# Mutating a nanobody against a bacterial PC4-like protein

The nanobody covered a surface made of a strand, the loop leading out of it, and one face of a neighbouring helix. The helix was rich in acidic side chains, while the strand offered an arginine, hydrophobic residues and exposed backbone. The target was a bacterial protein containing a transcriptional coactivator p15 (PC4) C-terminal domain.

Target sequence: MATENKKPNKPLHKIRLGAIQADIWEQVPEKGQPFLTVSFTRSYKNNSDEWKNGHSFSQEHLDTLRDVTLEAKEWMRQHPLSKATAA

Starting nanobody: QVQLVESGGGLVQAGGSLRLSCAASGRTSDINLVGWFRQAPGKERESVAAIRTSRGITHYADSVKGRFTISRDNSKNTVYLQMNSLKPEDTAVYYCAAGSTSFSTYPSDYDYWGQGTQVTVSS

Predicted structure:
């Protein structure tokens, strides 16, 4: 059905640059306008050669984090918000 | 509906420079981001650099930072990769890619690809 106003289980969009990832989420509150949020993670392999995600960043990752942040901001600027912008 | 053509590859001595061009034609209004990738024999295709054509936002792989510069000429629908201080390790086929909605180091996120241009750096 068309009335999905709950917190989404999946991000609307992902940006992946090397080990640095941004997840962009669309939030559709019961009252007020929809809005976008972004979360950042760093992928790494553990001792068992398994990919994991963390929320801390070493100095070597900060340039890429900057680039991901700038890209996320631009993507969010260009993306029309659901329901509030679909008129 | 988009065609990408790379040019500017060739043989160069270590320490030298080359400038690659990626000319776009067709429905170029669909191109908001251009990426450069490279593939050496026996290796996987890897991201080199990317640029948003509308705002000039860029990203570079760590291995090329400070040596390579990506830029655009929107009047000609052309993106350039200036490669300075070339090393033998930069030897690869270089590909231009487009059709992603955001920066990505993953080749599968791009819909359009050029044919590639060979860059060979001799010691």
């Amino acid at each position: 059905m068309a009335t999905e106003n709950k917190k989404p289980n999946k991000p609307l969009h992902k940006i992946r640059l090397g080990a640095i990832q941004a997840d962009i989420w669309e939030q559709v509150p019961e009252k007020g306008q929809p809005f976008l949020t972004v979360s950042f993670t760093r992928s790494y392999k553990n001792n068992s050669d398994e990919w994991k995600n963390g929320h801390s960043f070493s100095q070597e990752h900060l340039d890429t984090l900057r680039d991901v942040t700038l890209e996320a901001k631009e993507w969010m600027r260009q993306h029309p918000l659901s329901k509030a912008t679909a008129a | 509906q988009v065609q990408l053509v790379e040019s500017g590859g060739g043989l160069v001595q270590a320490g030298g420079s080359l400038r690659l061009s990626c000319a776009a034609s067709g429905r170029t209004s669909d191109i908001n981001l251009v990426g450069w990738f490279r593939q050496a024999p026996g290796k996987e295709r890897e991201s080199v650099a990317a640029i948003r054509t509308s705002r000039g936002i860029t990203h570079y792989a760590d291995s090329v930072k400070g040596r390579f510069t990506i830029s655009r000429d929107n009047s000609k629908n052309t993106v350039y990769l200036q490669m300075n201080s070339l090393k033998p390790e930069d030897t690869a086929v270089y590909y231009c890619a487009a059709g992603s909605t955001s920066f990505s180091t993953y080749p599968s996120d791009y819909d359009y690809w050029g044919q590639g241009t060979q860059v060979t750096v001799s010691s």

Numbering runs sequentially along each chain and follows no antibody scheme. At the start, the binder's CDR2 lay against target Asp67, Glu71 and Glu74 on the helix, and its framework Lys65 paired with target Asp63. CDR3 reached target His13, Arg16, Leu17 and Gly18, as well as Glu71. Each round mutated the best design so far, called the parent. All structures and effects on binding came from computed models of the complex, not from measurement.

1. The CDR3 pair F103L/S104N ranked far worse than the starting design. Binder Phe103 had rested against target Leu17 and Glu71, with a backbone hydrogen bond to the latter, while Ser104 only grazed the strand. The variant could not be placed reliably on the target, so neither mutation could be singled out.

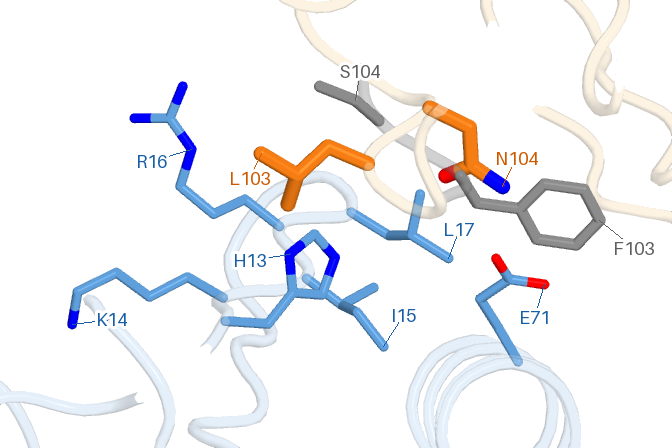
F103L/S104N overlaid on the parent's pose near target Arg16, Leu17 and Glu71, with old side chains gray, new ones orange and target residues blue. Dashes in these pictures mark polar contacts in a single prediction; the text goes by what most predictions agree on, which may be fewer bonds.

2. F103I was predicted to strengthen binding greatly and became the parent. Isoleucine kept the phenylalanine's contacts with target Leu17 and Glu71, including the backbone hydrogen bond. Binder Ile57 now also reached target Glu71, and binder Ser102 reached target Ile15. The smaller, branched side chain may have let both loops settle closer while still covering the leucine.

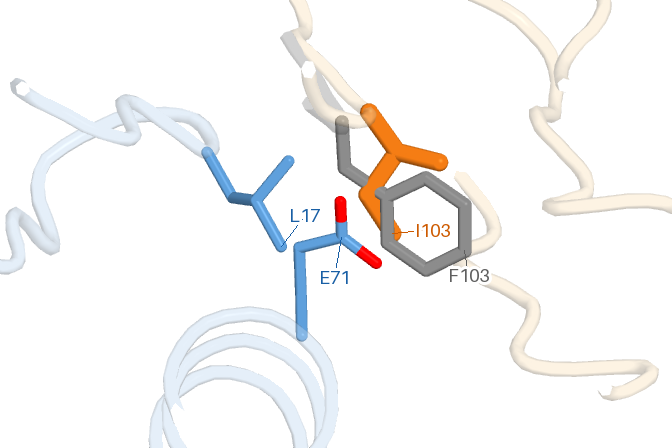
F103I beside target Leu17 and Glu71.

3. R55K/S102G/Y106F/D109S was expected to be a much weaker binder. It removed the binder's Ser102 hydroxyl, which had bonded to target His13, and the Asp109 charge, which had paired with target Arg16. Both losses were plausible causes, but no dependable pose emerged to separate them from the other mutations.

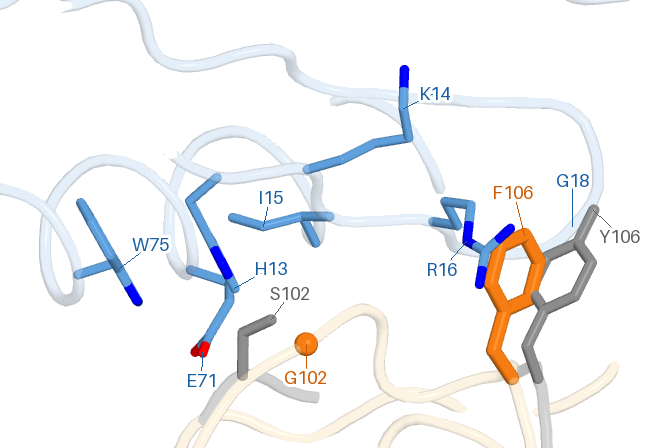
S102G and Y106F overlaid on the parent's pose near target His13, Arg16 and Glu71.

4. T53W/S108E ranked better, and both mutations were carried forward. Binder Ser108 had only brushed target Arg16, whereas the longer, negative glutamate formed a salt bridge with it alongside Asp109. Binder position 53 made no lasting contact before or after, although neighbouring Ser54 gained a hydrogen bond to target Gln78. The salt bridge was the simplest explanation, but an indirect contribution from the tryptophan remained possible.

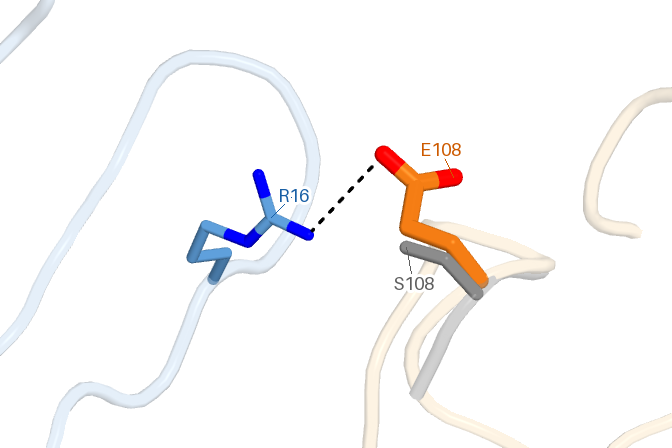
S108E beside target Arg16.

5. R55G left predicted binding about the same, and the parent stayed. Binder Arg55 had formed a salt bridge with target Glu74 but also sat near the positive target Arg77. Glycine gave up both interactions, and binder Ser54 came to rest on target Glu74. The attraction and repulsion may have roughly cancelled.

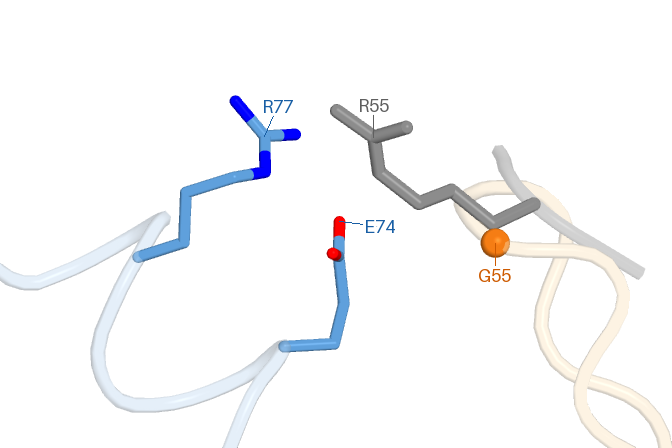
R55G beside target Glu74 and Arg77.

6. With L33S/R52Y/R55K/I57V, the design ranked far worse. Binder Tyr52 kept the arginine's packing and its hydrogen bond to target Gln78, but could not supply the salt bridge to target Glu71. Binder Lys55 touched target Glu74 without pairing, the shorter Val57 no longer reached it, and Ser33 made no stable contact. Poorer charge matching along the acidic helix probably contributed.

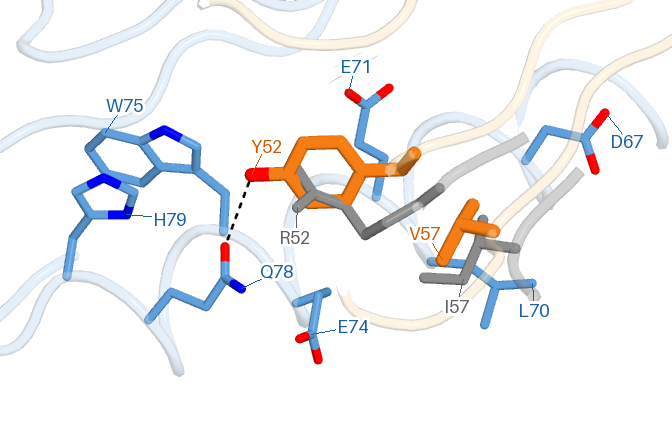
R52Y and I57V among target Leu70, Glu71, Glu74 and Gln78.

7. R52M/R55G was predicted to weaken binding sharply. Binder Met52 still lay against target Glu71, but the salt bridge was gone, as were the contacts with target Glu74 and Gln78. Because R55G alone had been neutral, the comparison pointed to the loss of Arg52, at least when Arg55 was also absent. A long, uncharged side chain apparently could not stand in for it.

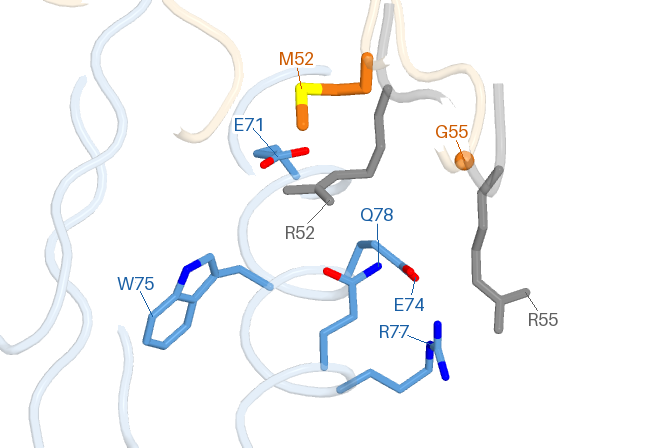
R52M/R55G facing target Glu71, Glu74 and Gln78.

8. T101S/P107E ranked about level with the parent and was not kept. Binder Thr101 had skimmed target His13, Glu71 and Trp75, and serine skimmed only His13. Binder position 107 stayed clear of the target, so its new charge found no partner there. Small gains and losses elsewhere seemed to balance.

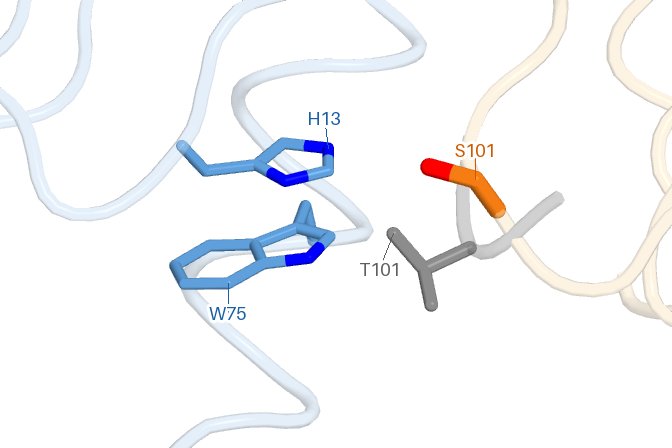
T101S near target His13 and Trp75.

9. T101V/Y106K was expected to bind far more weakly. Binder Tyr106 had lain against target Arg16 and hydrogen-bonded to the backbone of target Gly18. Lysine would bring a like charge to that arginine, a plausible penalty. However, the variant's placement was uncertain, and the valine could also have mattered.

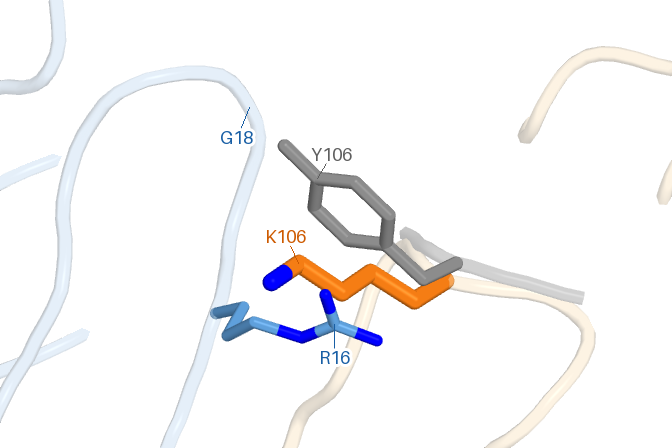
Y106K overlaid on the parent's pose beside target Arg16 and Gly18.

10. S29D, in CDR1, ranked worse. Neither the serine nor the aspartate held a contact with the target, so the interface did not explain the drop.

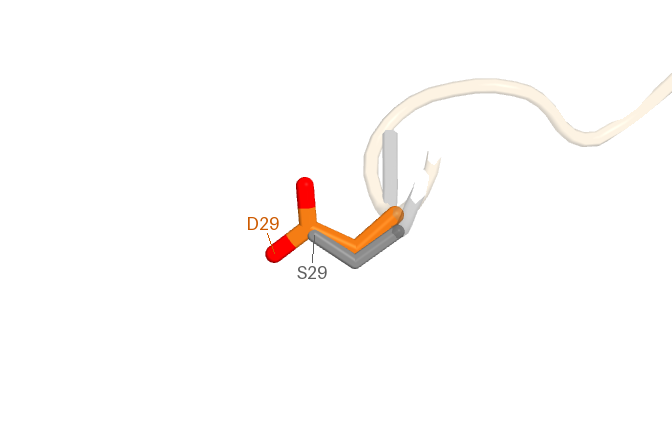
S29D, with no target residue near enough to be drawn.

11. N32D/L33I/I103T/T105I was predicted to weaken binding greatly. Binder Thr105 had paired backbone to backbone with target Arg16, touched Leu17 and bonded to the Gly18 backbone. Isoleucine lacked its hydroxyl, while threonine at binder position 103 put a polar group where a hydrophobic one had covered target Leu17. The CDR1 mutations altered only glancing contacts, but without a trustworthy pose the cause stayed open.

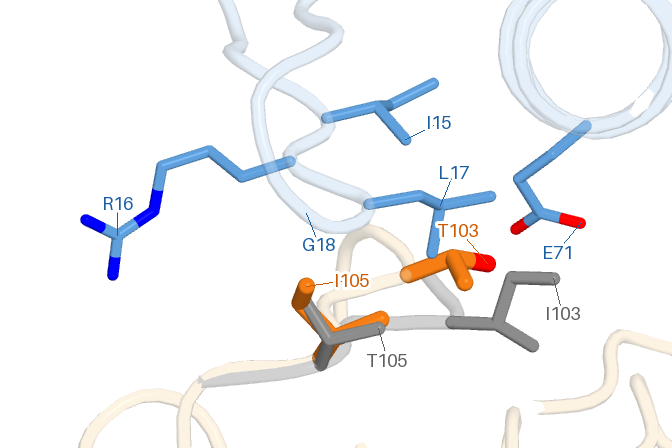
I103T and T105I overlaid on the parent's pose near target Arg16, Leu17, Gly18 and Glu71.

12. R52V/S54T/S102G/E108M ranked far below the parent. It removed the binder side chains that formed salt bridges to target Glu71 from position 52 and to target Arg16 from position 108, plus the hydroxyl bonded to target His13. Losing polar partners on both helix and strand may explain why no convincing complex was modelled.

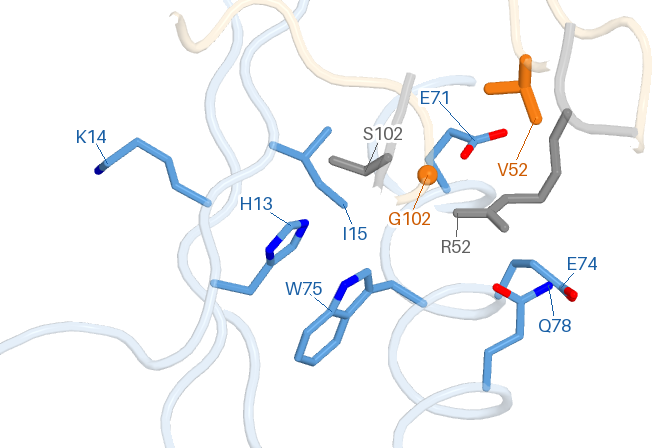
S102G and R52V near target His13, Glu71, Glu74 and Gln78.

13. For S54T/I57F/S104R/D109Y, the prediction was a much weaker binder. Binder Ile57 had fitted against target Leu70, Glu71 and Glu74, where a ring might crowd the helix. Near target Arg16, the binder lost the Asp109 salt bridge and gained a potentially repulsive Arg104. The pose was too uncertain to test either idea.

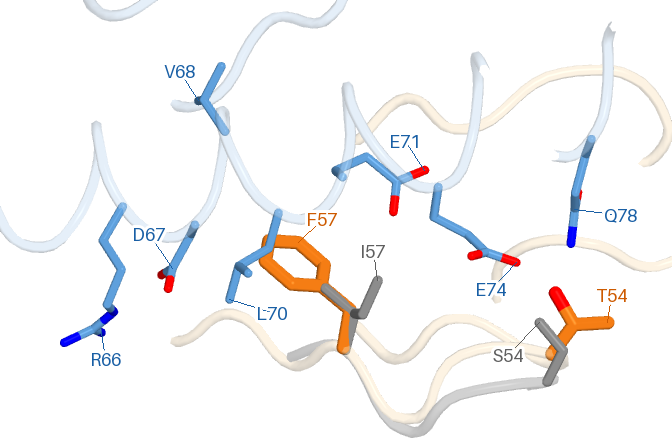
I57F and S54T overlaid on the parent's pose along target Leu70, Glu71, Glu74 and Gln78.

14. S54T/H59S also ranked far worse and yielded no reliable pose. Binder His59 had spanned strand and helix, touching target Leu17 and Thr64 and hydrogen-bonding to Asp67. Serine was probably too short to do the same. Yet every variant carrying S54T had fared badly, so that change to the binder's contact with target Gln78 could not be cleared.

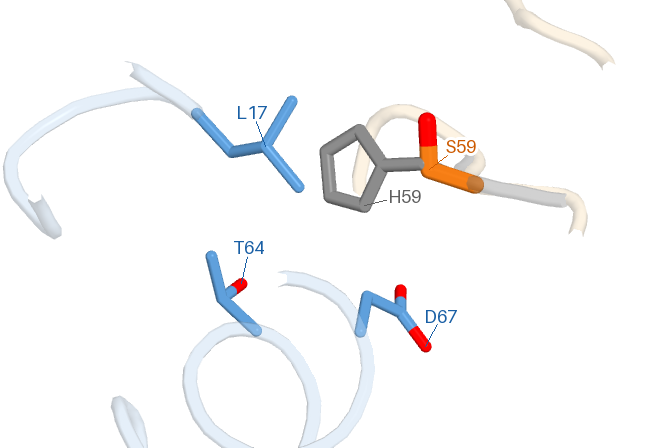
H59S overlaid on the parent's pose near target Leu17, Thr64 and Asp67.

15. R55Y/I103F was predicted to weaken binding substantially. Binder Tyr55 lay on target Glu74 and Gln78 without a salt bridge. The restored Phe103 still covered target Leu17 and Glu71, but its backbone now bonded to target Arg16, and binder Ser102 lost target His13. This suggested a shifted CDR3 and agreed with round 2, although the tyrosine may have shared the cost.

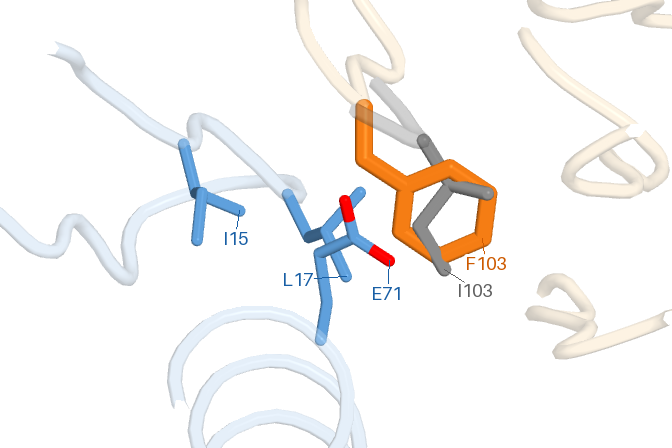
I103F beside target Ile15, Leu17 and Glu71.

16. R55Y/S102N ranked far worse, with no well-defined complex. Binder Ser102 had been tucked among target His13, Ile15 and Glu71, where asparagine may have been too large. Tyr55 had also appeared in the previous round's drop, so the two effects could not be separated.

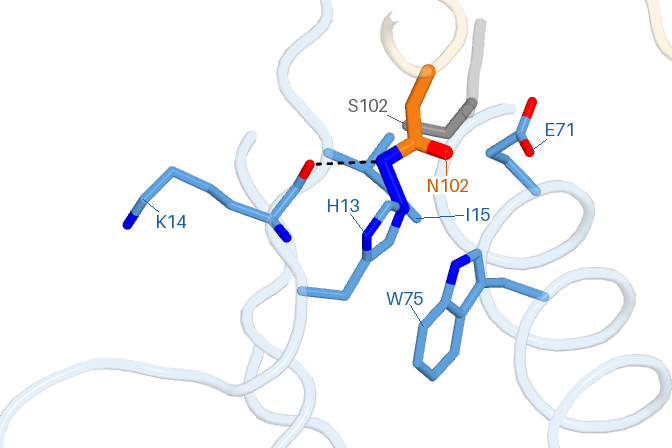
S102N among target His13, Ile15 and Glu71.

17. S29D/L33H/R55G/T101S was expected to be a stronger binder and became the parent. Binder Asp29, His33 and Gly55 made no persistent target contact, and Ser101 only grazed target His13. Binder Ser102 gained a hydrogen bond to target Glu71, while the bonds from Ser54 to target Gln78 and from the Ile103 backbone to target Glu71 disappeared. These contacts did not account for the gain. S29D alone had ranked worse, R55G alone had been neutral, and L33H was never tested separately.

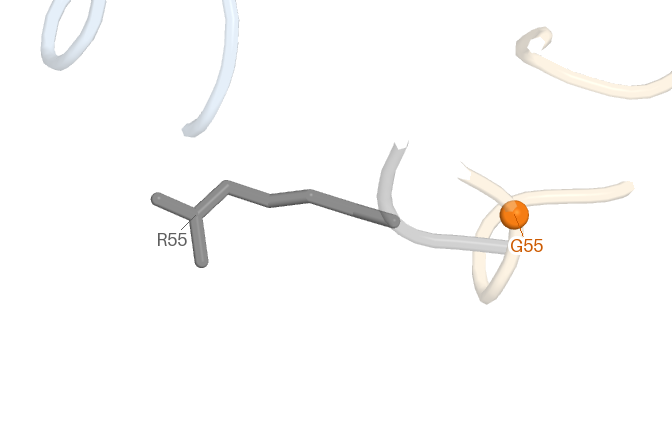
R55G with the old binder overlaid on the new pose and no target residue near enough to be drawn.

The round 17 design was the best overall. It carried S29D/L33H/T53W/R55G/T101S/F103I/S108E, ranked far better than the start, and had a confidently predicted interface.

Final nanobody: QVQLVESGGGLVQAGGSLRLSCAASGRTDDINHVGWFRQAPGKERESVAAIRWSGGITHYADSVKGRFTISRDNSKNTVYLQMNSLKPEDTAVYYCAAGSSSISTYPEDYDYWGQGTQVTVSS

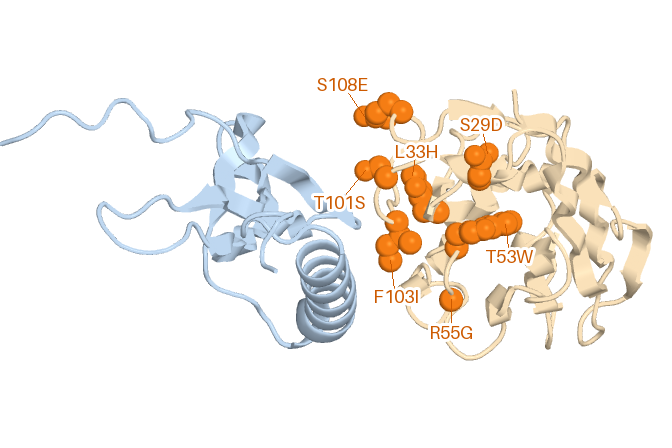
The final complex, with the target pale blue, the binder pale orange and side chains that differ from the start as orange spheres.

On the target's helix, the predictions favored positive and hydrogen-bonding partners: binder Arg52 for target Glu71 and Gln78, His59 for Asp67, and Lys65 for Asp63. Binder Ile57 supplied compact hydrophobic packing against target Leu70, whereas the arginine at binder position 55, beside target Arg77, was dispensable.

On the strand, they favored isoleucine over phenylalanine at binder position 103, covering target Leu17, the clearest single gain. The small, polar binder Ser102 sat between target His13 and Glu71, and binder Thr105 and Tyr106 hydrogen-bonded to the target backbone. Target Arg16 was best met by acidic side chains at binder positions 108 and 109, together with the ring of Tyr106.

The predictions argued against removing the charge at binder position 52, placing positive residues near target Arg16, or replacing binder His59 or Ser102. Those cautions came from combined mutations, so they were less certain than the preference at position 103.